The target is an antibiotic biosynthesis monooxygenase from Thermodesulfobacteriota.

Target sequence: MGKIAVVATMIAKPGKEDALKQELLGLIEPSRADEGCLKYHLHQDQADPTVFVFYENWESKELLDAHLAQPHLKAFGEKAGELLAEPFGVRILDILA

Starting nanobody, numbered sequentially along the chain: QVQLQESGGGLVQAGGSLRLSCAASGNTFNINYMGWYRQAPGKERELVAGIQLGIYTRYADSVKGRFTISRDNAKNTVYLQMNSLKPEDTAVYYCAVLLYYDPGRGEEFDYWGQGTQVTVSS

The predicted pose of the binder on its target:
């Protein structure tokens, strides 16, 4: 598999928006340092402050999978239950243009 | 086009342990979320545990601290380790898979297994 894109969506519990934001910002530098990371951008919805979206590009699915197994992702996972209103969304995408 | 095969159910004494397995086959490339649900006679199906990409886990309050969900991505297999079993855990346990979870849409699982019976005797 070649280069891929990822769109990940996370929804904070009401009142947990700032706490989730800080945890997600903490993922930026470690994730960009992971092998195969080409882009890793965090966004917050302008209309709904509970909604956060990652836009990512990775060299391969295998390198994305390795990233998801890293300690910084596992550490976030341990906190996610207190911060997220529901499971997060992930779309893994072929880059067409 | 995903097939789910559960195993590991059976009869066990209260206080005992069981390990359930659910192997996914077919078009498994992008399995996002795998979970265990259970249904006792006369009751509604309820979440037991869920795991998302090996990162995020959820547990029903009634099993937290006793049950552990894990996933082997290479085998596309999810496991449920059930310790300190109680008669109240008696149910048919179902494996479920989502290929894509969309926030705000709810948990409409794409595929369900046939279920495996767990019976805990006192």
């Amino acid at each position: 598999m070649g280069k891929i894109a990822v769109v990940a969506t996370m929804i904070a519990k009401p009142g947990k928006e700032d706490a989730l934001k800080q945890e997600l910002l903490g993922l930026i530098e470690p994730s960009r340092a992971d092998e195969g990371c080409l882009k890793y951008h965090l966004h917050q919805d302008q209309a709904d402050p509970t909604v956060f979206v990652f836009y990512e590009n990775w060299e391969s699915k295998e390198l994305l999978d390795a990233h998801l197994a890293q300690p910084h992702l596992k550490a976030f996972g341990e906190k996610a239950g207190e911060l997220l209103a529901e499971p997060f969304g992930v779309r893994i995408l072929d880059i067409l243009a | 086009q995903v097939q789910l095969q559960e195993s590991g159910g059976g009869l066990v004494q209260a206080g005992g342990s069981l390990r359930l397995s659910c192997a996914a086959s077919g078009n498994t490339f992008n399995i996002n979320y795998m979970g265990w649900y259970r249904q006792a006679p006369g009751k509604e199906r309820e979440l037991v545990a869920g795991i998302q990409l090996g990162i995020y886990t959820r547990y029903a309050d009634s099993v937290k601290g006793r049950f552990t969900i894990s996933r082997d991505n290479a085998k596309n297999t999810v496991y449920l380790q059930m310790n300190s079993l109680k008669p109240e855990d008696t149910a048919v346990y179902y494996c479920a898979v989502l290929l894509y979870y969309d926030p705000g849409r709810g948990e409409e699982f794409d595929y369900w297994g046939q279920g495996t019976q767990v019976t805990v005797s006192s």

None of these binders was made or tested; all structures and binding effects are computed predictions.

The first variant is L53F, in CDR2, where the binder's leucine packs against target Phe88 and Val90. Its predicted binding is on par with that of the starting design. The ring keeps both contacts and reaches target Leu68, while binder Tyr56 picks up target Leu84. The site seems to accept the larger side chain without rewarding it, and Leu53 stays.

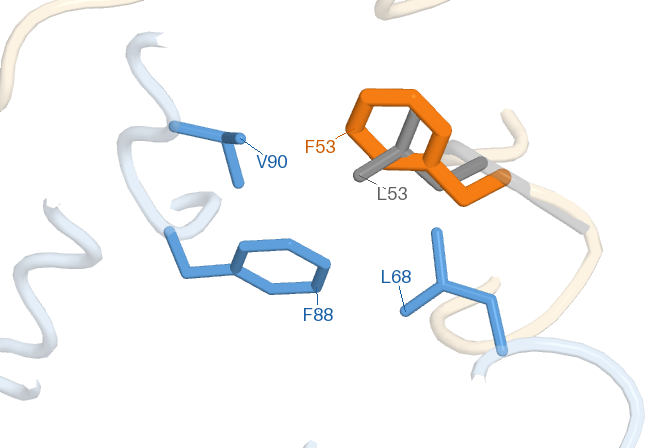
L53F, with the old side chain in gray, the new one in orange, and target Leu68, Phe88 and Val90 in blue. Here and below, any dashes link polar atoms that lie close in one sampled model; the discussion ignores those that don't recur across predictions.

Y101E replaces a CDR3 tyrosine that hydrogen-bonds to target Glu86 and rests on Pro87. In this variant, the binder's computed hold on the target is weaker. No reliable pose emerges, but glutamate plausibly suffers from losing the ring and bringing a negative charge near Glu86. The tyrosine is kept.

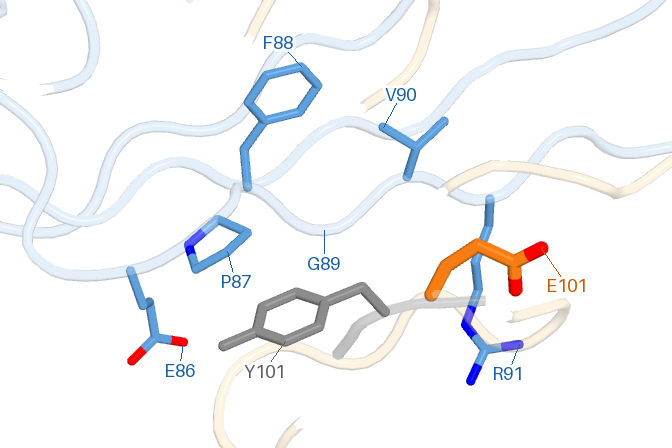
Y101E beside the target stretch from Glu86 to Arg91.

Y56F/Y100G/G104S alters three contacting residues. Binder Tyr56 lies against target Ala80, Gly81, Pro87 and Phe88, Tyr100 against target Arg91, and the backbone of Gly104 hydrogen-bonds to target Glu86. This mutant should bind less avidly than the starting design and is dropped. Its placement is uncertain, and the loss of a hydroxyl, a ring or glycine's flexibility could each be responsible.

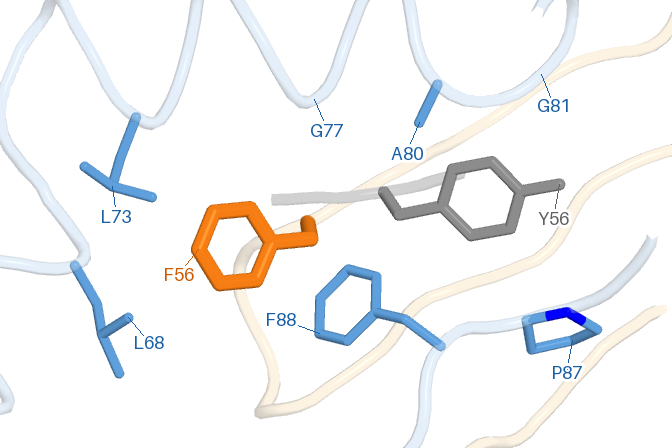
Y56F with nearby target residues, including Ala80, Gly81, Pro87 and Phe88.

F29S/Q52N changes CDR1 Phe29, which packs on target Lys61, and CDR2 Gln52, which touches target Phe88 and hydrogen-bonds to its backbone. Binding is predicted to be stronger, and this variant becomes the working design. Ser29 only grazes target Lys61 and Ile92, while Asn52 keeps the hydrogen bond and adds target Pro87. Binder Asn32, Tyr100 and Tyr101 gain packing on target Val90, Gly89 and Phe88, respectively, though binder Asp102 loses its salt bridge to target Arg91. The smaller side chains may let the loops settle closer, but neither change can be credited alone.

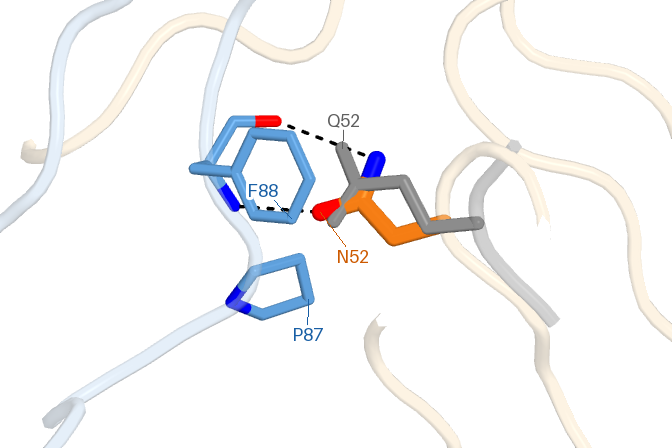
Q52N next to target Pro87 and Phe88.

N32D puts a charge on a CDR1 residue that packs against target Val90 and hydrogen-bonds to its backbone. The modelled hold on the target weakens, so Asn32 stays. Aspartate keeps both interactions and adds target Gly89, but binder Asn52 and Arg58 lose target Pro87, and Tyr56 loses target Gly81. A carboxylate is probably costlier than a neutral amide to bury against this strand.

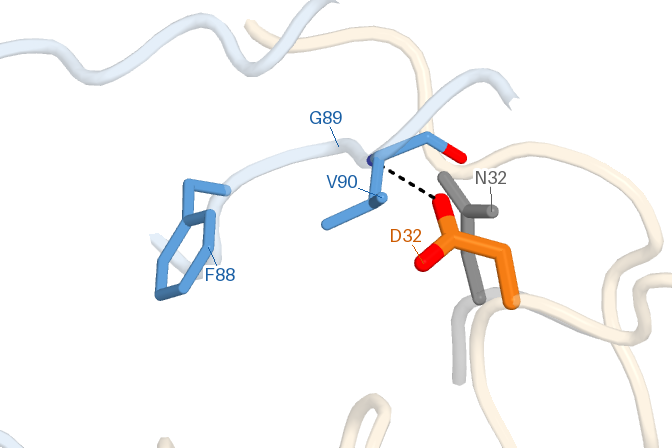
N32D alongside target Phe88, Gly89 and Val90.

L53W/I55R changes two hydrophobic CDR2 residues: Leu53, on target Phe88 and Val90, and Ile55, on target Leu73, Phe76 and Phe88. The mutant should bind far less avidly than the working design and is set aside. It has no dependable pose. Tryptophan may be too bulky, or arginine's charge may be unwelcome on this nonpolar patch.

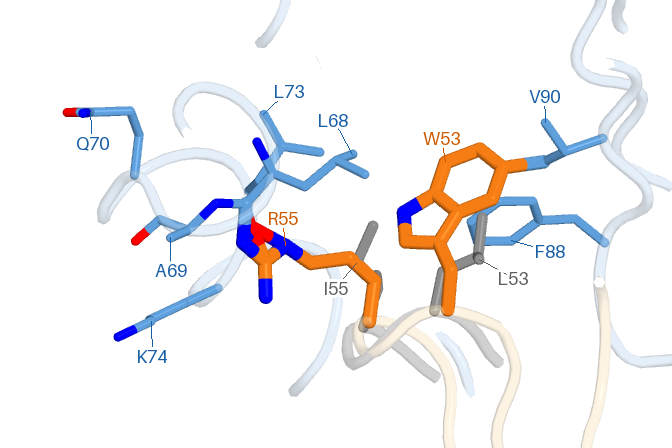
I55R and L53W with target residues including Leu68, Leu73, Phe88 and Val90.

R58E/L98I/D102E involves CDR2 Arg58, which packs on target Pro87, and CDR3 Leu98 and Asp102, the former without a steady target contact and the latter just brushing target Glu86. Predicted binding is stronger than that of the working design, and all three changes are carried forward. Glu58 and Glu102 only skim target Pro87 and Glu86, respectively, and Ile98 still has no steady contact. Binder Ile55 even loses target Leu73, and Tyr56 loses target Phe88, so the contacts do not explain the gain.

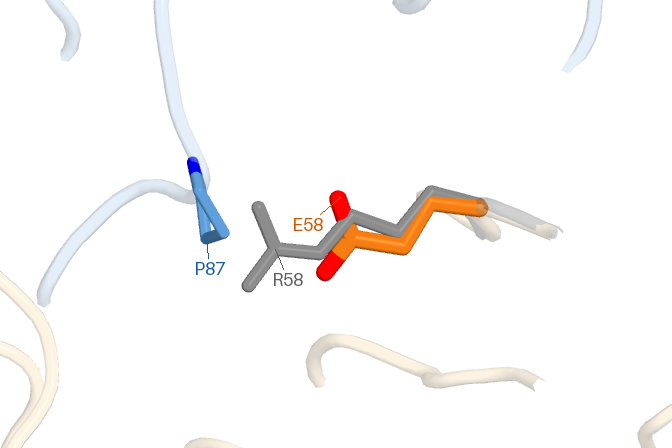
R58E near target Pro87.

N32W/N52F/I55F installs three aromatic rings. Binder Asn32 and Asn52 pack on and hydrogen-bond to target Val90 and Phe88, respectively, with Asn52 also touching Pro87; binder Ile55 rests on Phe88. The computed hold on the target is much weaker, and the variant is discarded. The model cannot place it with confidence. Crowding and the loss of the amides' bonds to the target backbone are both plausible causes.

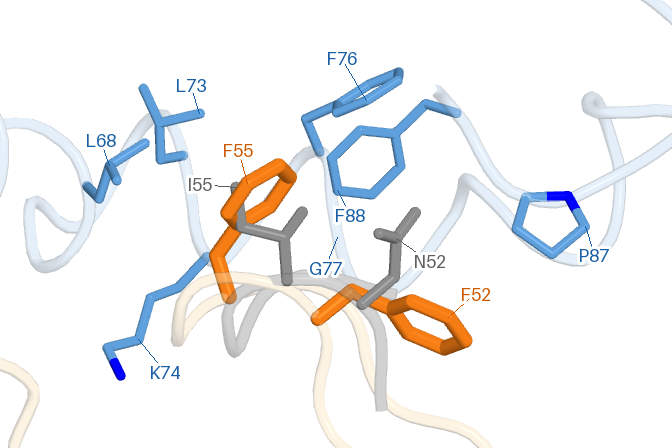
I55F and N52F with target residues including Leu73, Phe76, Pro87 and Phe88.

E107R reverses the charge of a CDR3 residue that lightly touches target Pro87. This mutant should bind more avidly, and it becomes the working design. Arg107 packs against Pro87, and binder Ile55 regains target Leu73. The long side chain likely covers the proline better, and a positive charge may suit the neighborhood of target Glu86, although no salt bridge is seen.

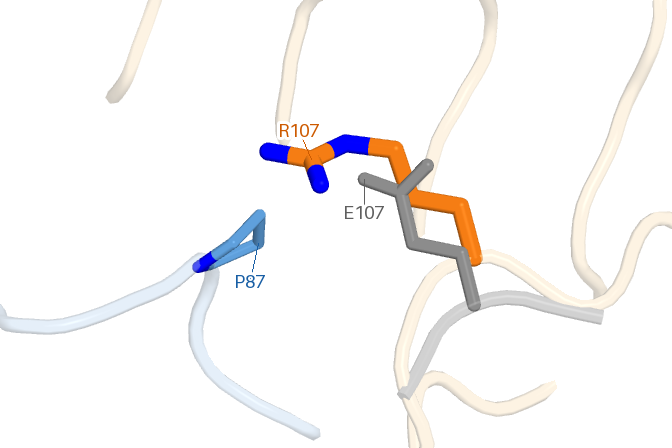
E107R beside target Pro87.

Y100N shrinks a CDR3 tyrosine that now lies across target Gly89, Val90 and Arg91. Its predicted binding is far weaker than that of the working design, so Tyr100 stays. Asparagine reaches only Arg91. Binder Tyr101 loses packing on target Glu86 and Phe88, and Tyr56 loses target Gly81. New contacts, including a salt bridge from binder Glu102 to Arg91, do not compensate, suggesting that the ring's broad coverage of the strand matters more.

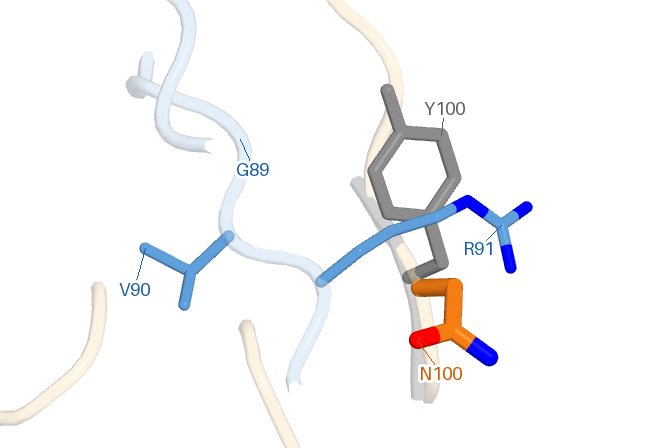
Y100N over target Gly89, Val90 and Arg91.

N52H/P103Y enlarges binder Asn52, seated at target Pro87 and Phe88, and CDR3 Pro103, which packs on target Thr9 and Ile11. The binder's modelled hold is much weaker, and neither change is kept. His52 retains the bond to the Phe88 backbone but loses Pro87, while Tyr103 touches only Ile11. Binder Tyr33 and Leu53 also lose target Pro87 and Phe88, respectively. Keeping the hydrogen bond is apparently not enough when the surrounding fit is disturbed.

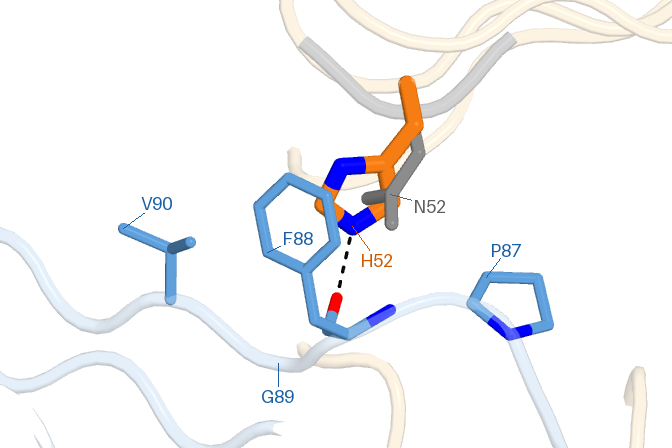
N52H against target Pro87, Phe88, Gly89 and Val90.

I55S/Y56Q makes two CDR2 residues polar. Ile55 contacts target Leu73, Phe76 and Phe88, and Tyr56 spans target Ala80, Gly81, Pro87 and Phe88. The mutant should bind far less avidly and is dropped. No trustworthy pose is found, but the pair probably gives up too much nonpolar surface where the target's helix meets its loop.

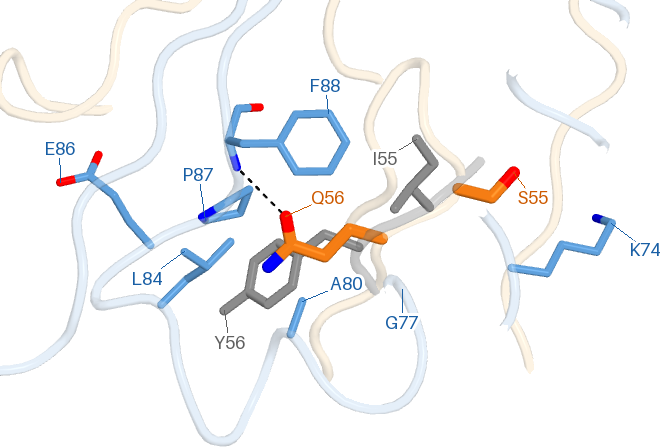
Y56Q and I55S with target residues including Gly77, Ala80, Pro87 and Phe88.

N52F/I55H swaps in rings for binder Asn52, with its bond to the target Phe88 backbone, and Ile55, on target Leu73, Phe76 and Phe88. Predicted binding falls far below that of the working design, which stands. Phe52 touches only target Pro87, and His55 only target Lys74. Binder Leu53 also comes off Phe88, so CDR2 appears to lose much of its seat on that residue.

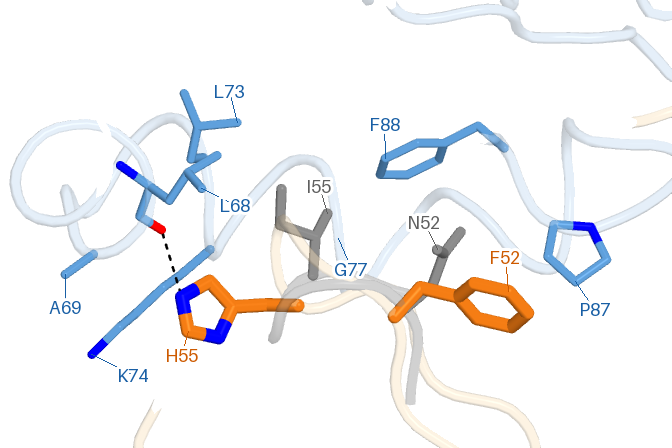
I55H and N52F with target residues including Leu73, Lys74, Pro87 and Phe88.

N32T/G104N changes binder Asn32, bonded to the target Val90 backbone, and Gly104, whose own backbone bonds to target Glu86. The computed hold on the target is much weaker, and both changes are rejected. Asn104 preserves its backbone bond, but Thr32 loses the hydrogen bond and hardly reaches Val90. Binder Asn30 and Tyr100 lose target Ile92 and Gly89, respectively, while the salt bridge from binder Glu102 to target Arg91 appears again. A loosened grip on the strand is a likely cause, though replacing glycine could also strain CDR3.

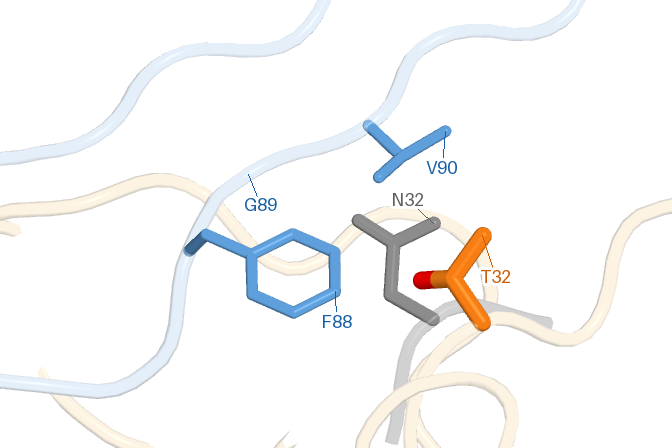
N32T beside target Phe88, Gly89 and Val90.

N52F alone replaces the binder amide that packs on target Pro87 and Phe88 and bonds to the latter's backbone. This mutant should bind less avidly than the working design, so Asn52 stays. Phenylalanine cannot make that bond and keeps only Pro87. Binder Tyr33, Leu53 and Tyr101 lose packing on target Pro87, Phe88 and Glu86, respectively, suggesting that the ring also displaces its neighbors. The drop is smaller than with N52F/I55H, implying that His55 adds a cost of its own in that pair.

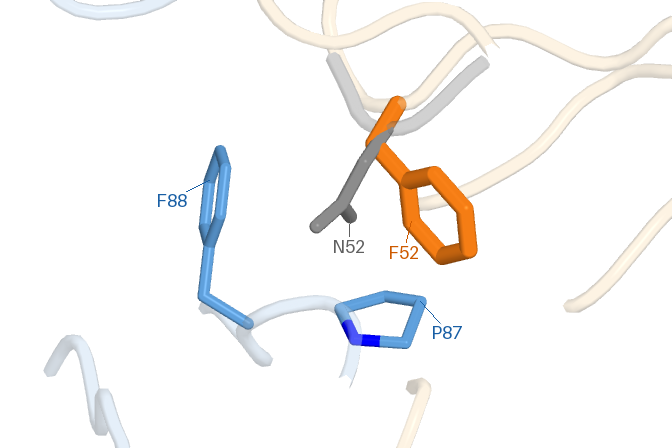
N52F at target Pro87 and Phe88.

Y33F/I55F/Y56G alters CDR1 Tyr33, on target Pro87, together with Ile55 and Tyr56, which cover target Phe88 and the helical surface from Leu73 to Gly81. Its predicted binding is far weaker, and the working design is retained. The pose is too uncertain to read. Removing the whole Tyr56 side chain is a natural suspect, but the other changes may contribute.

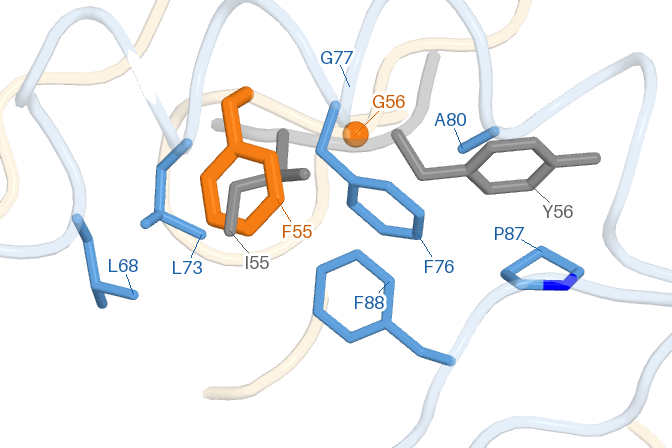
I55F and Y56G with target residues including Leu73, Phe76, Ala80 and Phe88.

N30F enlarges a CDR1 residue that touches target Ile92. The binder's modelled hold is essentially unchanged, and Asn30 stays. Phenylalanine keeps Ile92 and adds target Lys61 and Val90, while binder Tyr56 gains target Leu84. As with L53F, extra contacts bring no clear predicted benefit, perhaps because this position lies at the rim of the interface.

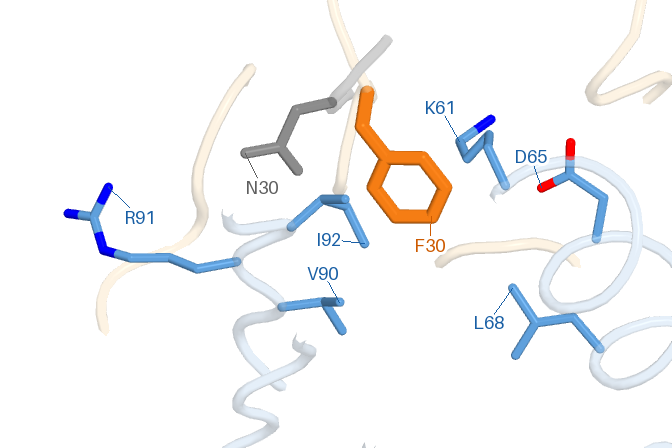
N30F with target residues including Lys61, Val90 and Ile92.

Y101H replaces the binder tyrosine that hydrogen-bonds to target Glu86 and packs along Glu86, Pro87 and Phe88. The mutant should bind less avidly and is not adopted. Histidine keeps the bond to Glu86 and adds one to the Pro87 backbone, yet packs only on Pro87. Together with Y101E, this suggests that the position needs tyrosine's broad ring as well as a polar tip.

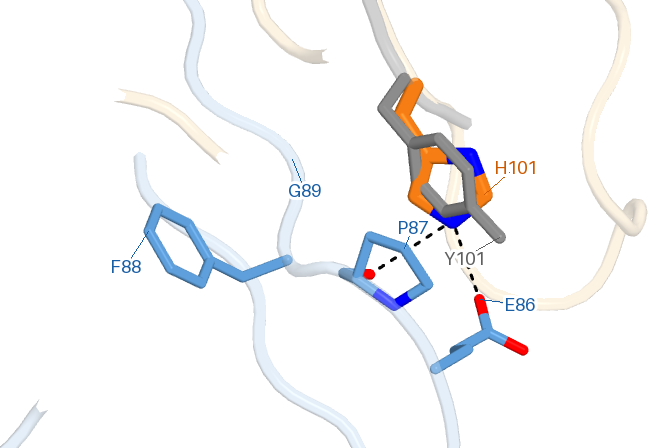
Y101H beside target Glu86, Pro87, Phe88 and Gly89.

N52L/E58I puts aliphatic side chains in place of binder Asn52, bonded to the target Phe88 backbone, and Glu58, which skims target Pro87. Predicted binding is far weaker than that of the working design, and both changes are dropped. Leu52 still packs on Pro87 and Phe88 but makes no hydrogen bond, and Ile58 finds no steady contact. Binder Tyr33 and Arg107 lose Pro87, and Tyr101 loses Phe88. The missing bond fits the N52F result, although Ile58 may share the blame.

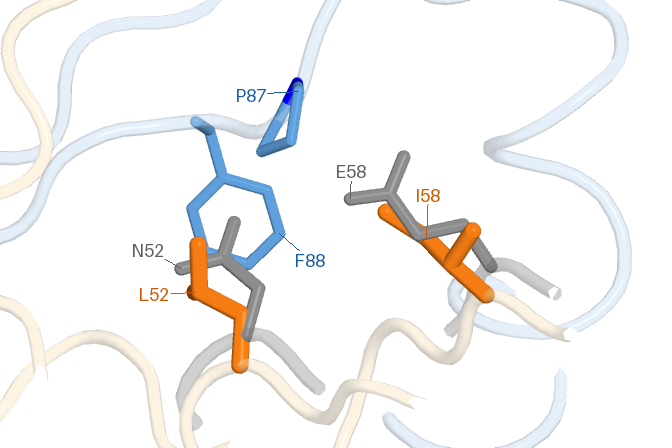
N52L and E58I near target Pro87 and Phe88.

The best design overall is the working design, carrying F29S/Q52N/R58E/L98I/D102E/E107R. It has a confidently modelled interface and is predicted to bind far better than the starting nanobody.

Final sequence: QVQLQESGGGLVQAGGSLRLSCAASGNTSNINYMGWYRQAPGKERELVAGINLGIYTEYADSVKGRFTISRDNAKNTVYLQMNSLKPEDTAVYYCAVILYYEPGRGREFDYWGQGTQVTVSS

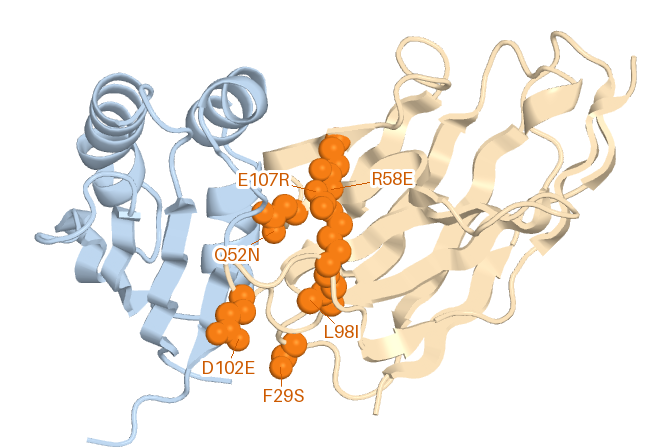
The final complex, with the target in pale blue, the binder in pale orange, and side chains that differ from the start as orange spheres.

On this target, the predictions favor a binder that follows the loop and strand from Glu86 to Ile92, with Pro87 and Phe88 at the center. They favor small, neutral amides at binder positions 32 and 52, where asparagines bond to the backbones of target Val90 and Phe88. Tyrosines are preferred at binder positions 100 and 101, the first covering the strand and the second combining loop packing with a bond to target Glu86. Arginine is favored over glutamate at binder position 107, beside target Pro87.

Binder Leu53, Ile55 and Tyr56 supply nonpolar cover for target Phe88 and the adjoining strand and helix, while binder Pro103 and Gly104 fit CDR3 against target Thr9, Ile11 and Glu86. These residues look worth keeping, though the evidence for all but Leu53 comes from combined changes. Phenylalanine is tolerated at binder positions 30 and 53 without a predicted gain.

The predictions argue against acidic residues at binder positions 32 and 101, bulky or purely hydrophobic ones at 52, and smaller replacements for the CDR3 tyrosines at 100 and 101. They also give no reason to trade close packing for a salt bridge to target Arg91.